Side-chain changes in a nanobody against the Actinomycetes protein Regulator

The target is Regulator, from Actinomycetes, possibly a single domain of it: MPPWEIPSDQLPPVAAVQKLLRALADPVRLEMVRRLAADPAGEAPCSDLYEGLNKSTATHHFKILVEAGAFRPVMVGPSRGHRLRRDALQEAAPGLLDALMGALARQD

The starting nanobody, numbered sequentially rather than by an antibody scheme: QLQLVESGGGLVQAGGSMRLSCAASGTINYMIVGWHRQAPGKQRELVAKIFSGYTYYDDSVKGRFTISRDNTKNTVYLQMNSLKVEDTAVYYCAAQPNILSPEQYWGQGTQVTVSS

None of these binders has been made or tested, so all structures and binding effects are computed predictions.

The first design changes binder methionine 31 to valine and leucine 100 to lysine. Met31 in CDR1 only grazes target Arg34, while Leu100 in CDR3 rests against target Pro27, Val28 and Glu31. This variant's predicted affinity is far lower than the starting sequence's, and the changes are dropped. No reliable bound arrangement emerges. Putting a charge on a largely nonpolar patch is a plausible cause, but the two changes cannot be separated.

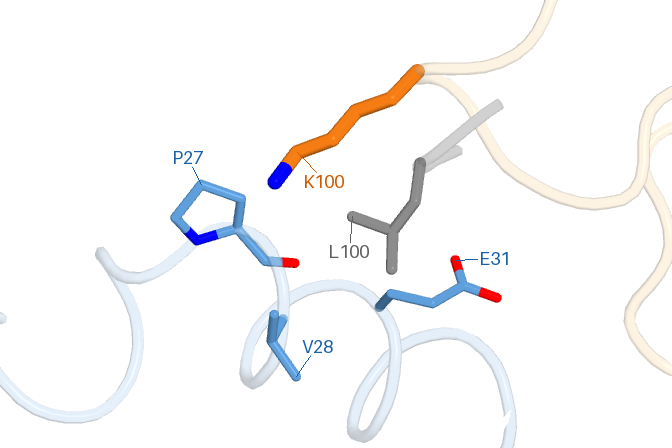
Leucine 100 to lysine, overlaid on the parent's pose, with the old side chain gray, the new one orange, and target Pro27, Val28 and Glu31 blue. In every panel, a dashed line is a polar contact in that particular model; only those that persist from model to model count as bonds in the text.

The next design changes asparagine 98 to serine in CDR3. Binder Asn98 lies against target Glu31 and hydrogen bonds to target Glu51. The change is likely an improvement in binding, and it enters the parent sequence. Ser98 hydrogen bonds to Glu31 instead, which suggests that a smaller, neutral polar group fits better beside this acid.

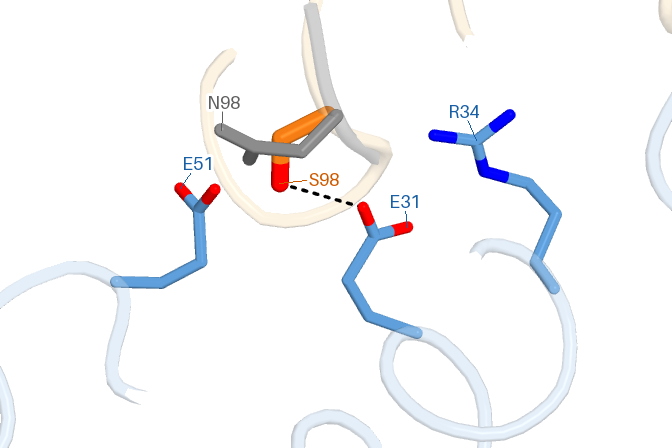
Asparagine 98 to serine, with target Glu31, Arg34 and Glu51.

In CDR2, another design changes tyrosine 54 to threonine. Tyr54 hydrogen bonds to target Asp98 and covers that residue along with target Met101 and Gly102. The predicted outcome for engagement of the target is a loss, so tyrosine stays. Thr54 makes no lasting contact, probably because it is too short. Binder Lys49 and Ser52 gain hydrogen bonds to the target backbone, but binder Pro97 and Ser98 lose theirs to target Arg34 and Glu31.

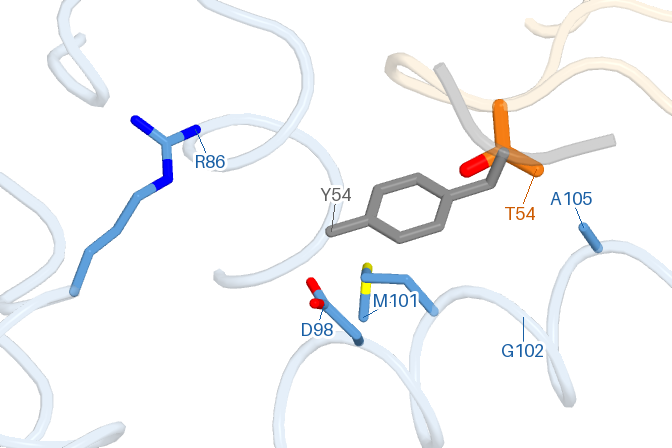
Tyrosine 54 to threonine, with target Asp98, Met101 and Gly102.

Changing tyrosine 54 to phenylalanine removes only the hydroxyl that bonds to target Asp98. This is worth a look, because it is predicted to impair binding, and the parent sequence stands. The ring still meets target Asp98 and Met101, but the hydrogen bond and the Gly102 contact are gone. The position seems to need the hydroxyl as well as the reach.

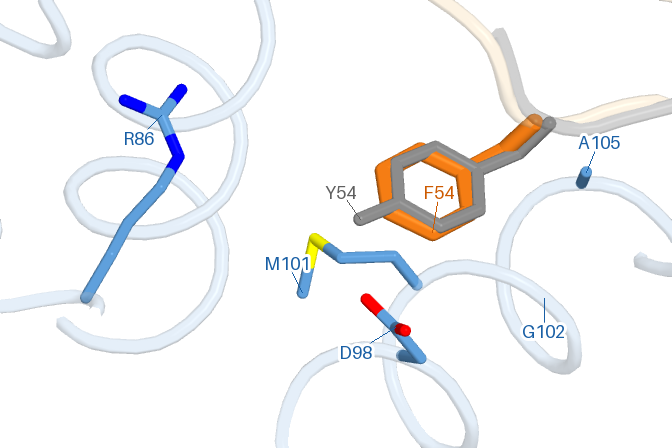
Tyrosine 54 to phenylalanine, with target Asp98, Met101 and Gly102.

Back in CDR3, serine 98 to aspartate replaces the side chain that hydrogen bonds to target Glu31. For this change, predicted binding is lower, and serine is kept. The aspartate sits against Glu31, so repulsion between the acids is the likely reason. Binder Tyr30 picks up target Asp39, but binder Pro97 loses its backbone bond to target Arg34, and binder Leu100 leaves Glu31.

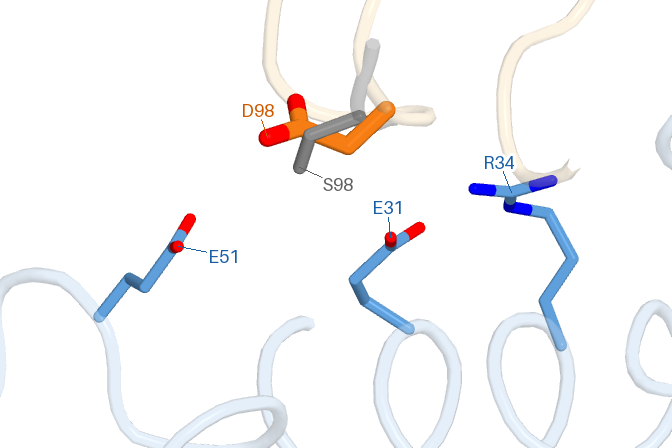
Serine 98 to aspartate, with target Glu31, Arg34 and Glu51.

Serine 98 to isoleucine swaps that same partner of target Glu31 for a branched hydrocarbon. The variant's computed affinity is far below that of the parent sequence, which is retained. The nanobody cannot be placed on the target with confidence. Presumably a bulkier side chain unable to hydrogen bond suits these charged surroundings poorly.

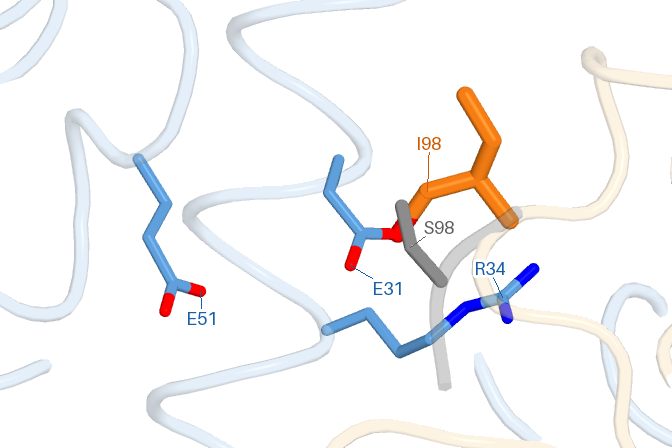
Serine 98 to isoleucine, with target Glu31, Arg34 and Glu51.

In CDR1, isoleucine 32 to aspartate replaces a residue that leans on target Arg34. This is likely a large setback for binding, and it is not kept. Asp32 forms no salt bridge and only brushes target Arg34, Leu104 and Ala105. Binder Lys49 and Ile99 gain contacts, while binder Phe51 loses target Met101 and binder Ser98 loses its hydrogen bond. Nonpolar packing against the arginine appears to matter more here than an opposite charge.

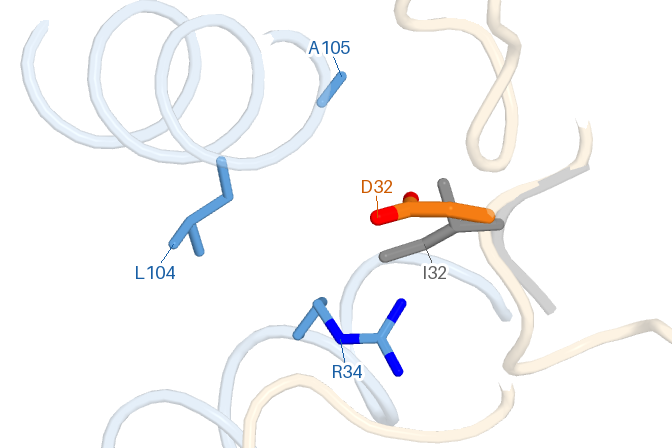
Isoleucine 32 to aspartate, with target Arg34, Leu104 and Ala105.

A nearby change is tyrosine 30 to phenylalanine. Binder Tyr30 lies against target Arg35 and hydrogen bonds through its backbone to target Arg34. The modelled outcome for engagement is essentially no change, and tyrosine remains. Phe30 keeps both interactions, which makes sense because neither needs the hydroxyl.

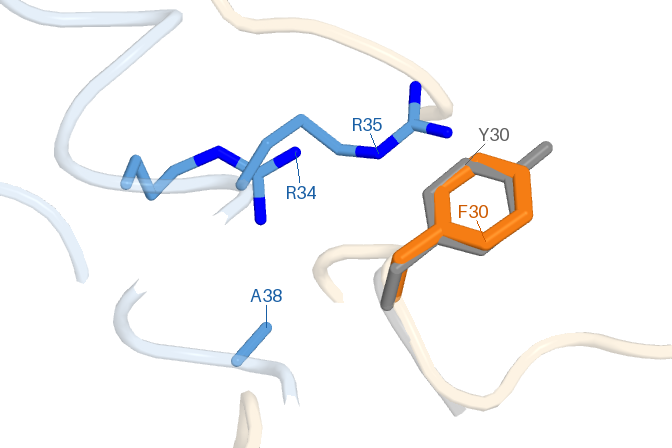
Tyrosine 30 to phenylalanine, with target Arg34, Arg35 and Ala38.

Isoleucine 32 to proline again alters the side chain resting on target Arg34. It deserves attention, because it is predicted to impair binding severely, so Ile32 stays. There is no trustworthy pose from which to read contacts. Proline may lack isoleucine's packing surface, or its rigid backbone may distort CDR1.

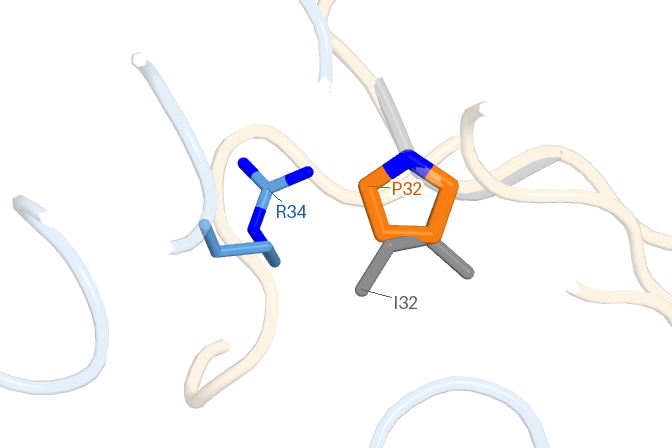
Isoleucine 32 to proline, overlaid on the parent's pose, with target Arg34.

The next design changes asparagine 29 to lysine in CDR1, where Asn29 hardly reaches target Ala38. For this change, predicted binding is higher, and Lys29 joins Ser98 in the parent sequence. The lysine lies against target Asp39 and forms a salt bridge with it. Binder Tyr30 now touches and hydrogen bonds to target Asp48, and the backbone of binder Pro97 bonds to target Arg35. A long, positive side chain probably helps by reaching an unused acid and settling the neighbouring loop residues.

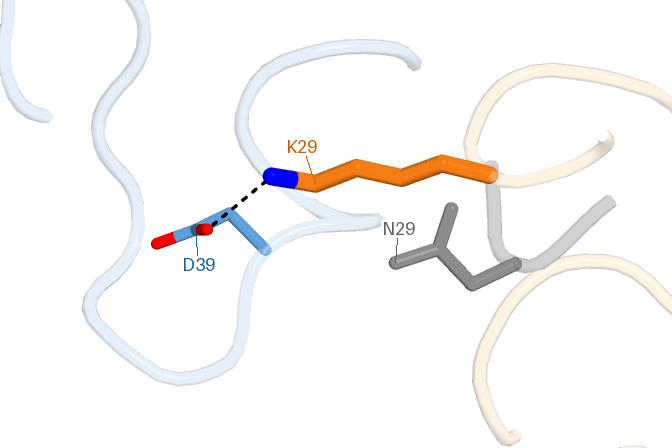
Asparagine 29 to lysine, with target Asp39.

Tyrosine 30 to tryptophan comes together with proline 97 to threonine. Binder Tyr30 touches target Arg35 and Asp48 and hydrogen bonds to Arg34 and Asp48, while Pro97 in CDR3 bonds to Arg35 through its backbone. The variant's expected affinity is lower than the parent's, and neither change is kept. The packing and backbone bonds survive, but the hydrogen bond to Asp48 does not. That loss may be the cause, although the threonine could also loosen CDR3.

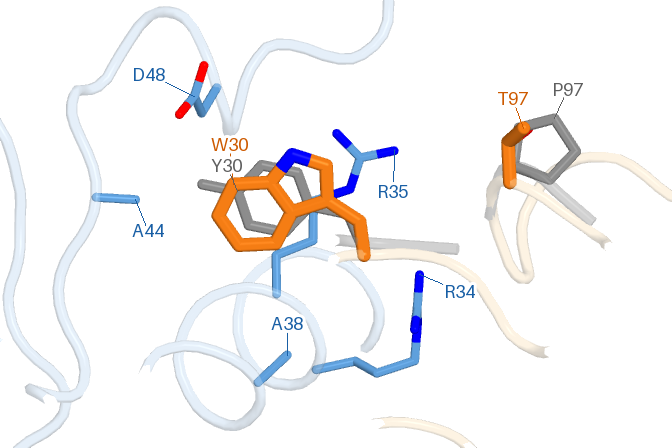
Tyrosine 30 to tryptophan and proline 97 to threonine, with target Arg34, Arg35 and Asp48.

In CDR2, tyrosine 56 to glutamate replaces a ring that rests on target Arg106. The change is likely a setback for binding, so Tyr56 stays. Glu56 still touches Arg106 and adds a salt bridge, so the contacts alone do not explain the result. Perhaps the ion pair fails to repay the cost of stripping water from the charges and giving up the ring.

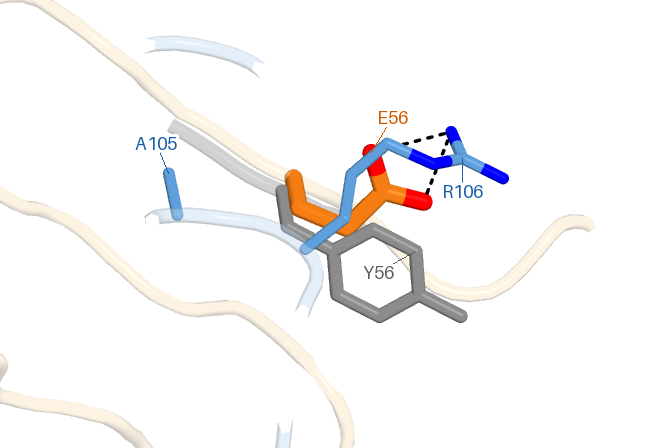
Tyrosine 56 to glutamate, with target Ala105 and Arg106.

Another CDR2 design changes serine 52 to phenylalanine and threonine 55 to valine. Ser52 hydrogen bonds to the backbone of target Ala37 and touches target Ala38, while Thr55 only skims target Ala105. The predicted outcome for engagement is a loss, and both are discarded. Phe52 spreads over target Ala38, Asp39 and Pro40 without the hydrogen bond, and Val55 has no consistent partner. The ring may be too bulky for this spot, but neither change is tested alone.

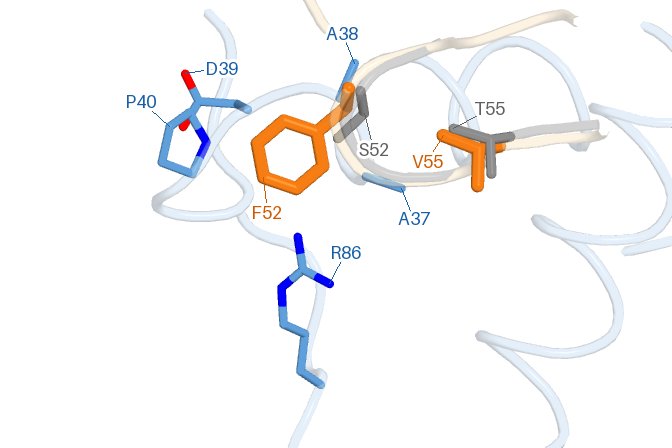
Serine 52 to phenylalanine and threonine 55 to valine, with target Ala37, Ala38, Asp39 and Pro40.

Next comes serine 98 to arginine. In the current parent sequence, Ser98 has only glancing contact with target Glu31, Arg34, Arg35 and Glu51. The change is instructive, because it is predicted to weaken binding, and serine stays. Arg98 touches Glu31 and forms both a salt bridge with Glu51 and a hydrogen bond to its backbone. However, binder Ile99 trades its packing against target Leu30 and Glu31 for Arg34, and binder Leu100 loses target Val28. The long side chain seems to displace its hydrophobic neighbours.

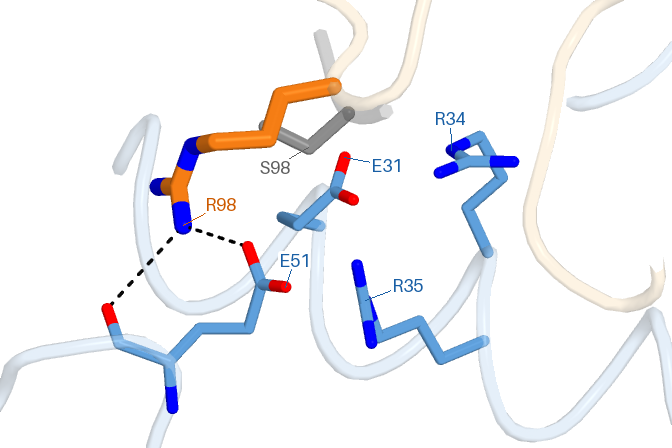
Serine 98 to arginine, with target Glu31, Arg34, Arg35 and Glu51.

Lysine 49 to tryptophan replaces a CDR2 residue that hydrogen bonds to the backbone of target Gln107. For this change, computed binding is much lower, and Lys49 is retained. Trp49 lies against target Ala105, Arg106 and Gln107 without that bond, and binder Ile99 loses contact with target Leu104. A flexible amine probably suits the target's acidic chain end better than a large ring does.

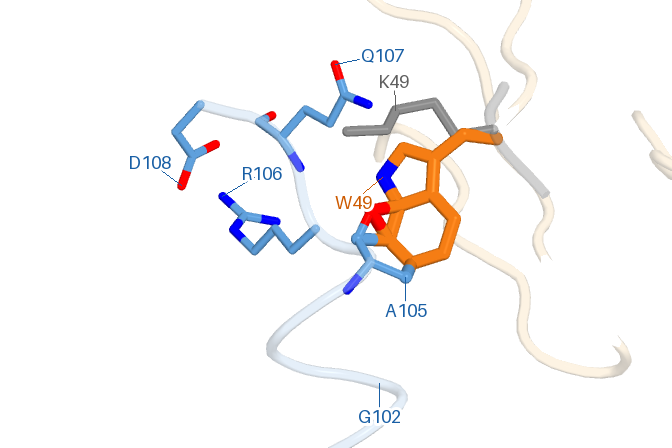
Lysine 49 to tryptophan, with target Ala105, Arg106, Gln107 and Asp108.

Also in CDR2, phenylalanine 51 to aspartate is paired with serine 52 to alanine. Phe51 contacts target Arg34, Met101 and Ala105, while Ser52 touches target Ala38 and bonds to the backbone of Ala37. The variant's predicted affinity is higher than the parent's, and both changes are kept. Asp51 forms a salt bridge with Arg34, and Ala52 fits against Ala37 and Ala38. Binder Tyr30 gains contact with Ala38, while binder Ile99 loses target Leu104. Charge pairing and a snug methyl group could both contribute, and their shares are unknown.

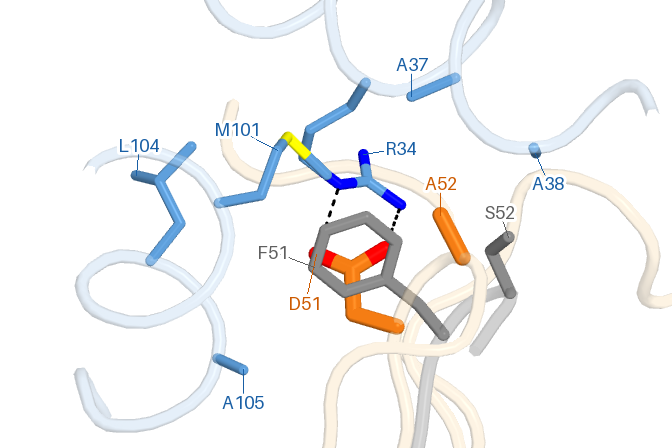
Phenylalanine 51 to aspartate and serine 52 to alanine, with target Arg34, Ala37, Ala38, Met101 and Ala105.

The best design overall carries asparagine 29 to lysine, phenylalanine 51 to aspartate, serine 52 to alanine and asparagine 98 to serine. It is predicted to bind far better than the starting nanobody, with a confidently modelled interface.

Its sequence is: QLQLVESGGGLVQAGGSMRLSCAASGTIKYMIVGWHRQAPGKQRELVAKIDAGYTYYDDSVKGRFTISRDNTKNTVYLQMNSLKVEDTAVYYCAAQPSILSPEQYWGQGTQVTVSS

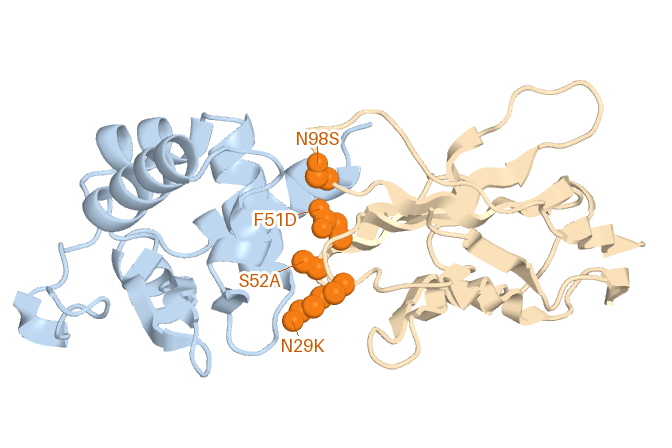
The whole final complex, with the target pale blue, the binder pale orange, and side chains that differ from the start as orange spheres.

Against this target, the predictions favor a binder that surrounds target Arg34, with nonpolar packing from Ile32 and Ile99, a backbone hydrogen bond from position 30, and an aspartate at 51, seen only together with a small alanine at 52. They favor a lysine at 29 for target Asp39, an aromatic ring at 30 against target Arg35, and hydrophobic residues at 99 and 100 over target Pro27, Val28, Leu30 and Glu31. Binder position 98 does best small, neutral and polar. Toward the target's C terminus, they favor Tyr54 with its hydroxyl on target Asp98, Tyr56 against target Arg106, and Lys49 at the backbone of target Gln107.

The predictions argue against charge or bulk at binder position 98, aspartate or proline at 32, tryptophan at 49, and giving up the tyrosine at 54 or 56. They also suggest judging a new salt bridge by what it displaces: those from binder positions 29 and 51 accompany predicted gains, whereas those from 56 and 98 come with a lost ring or disturbed packing, and with weaker predicted binding.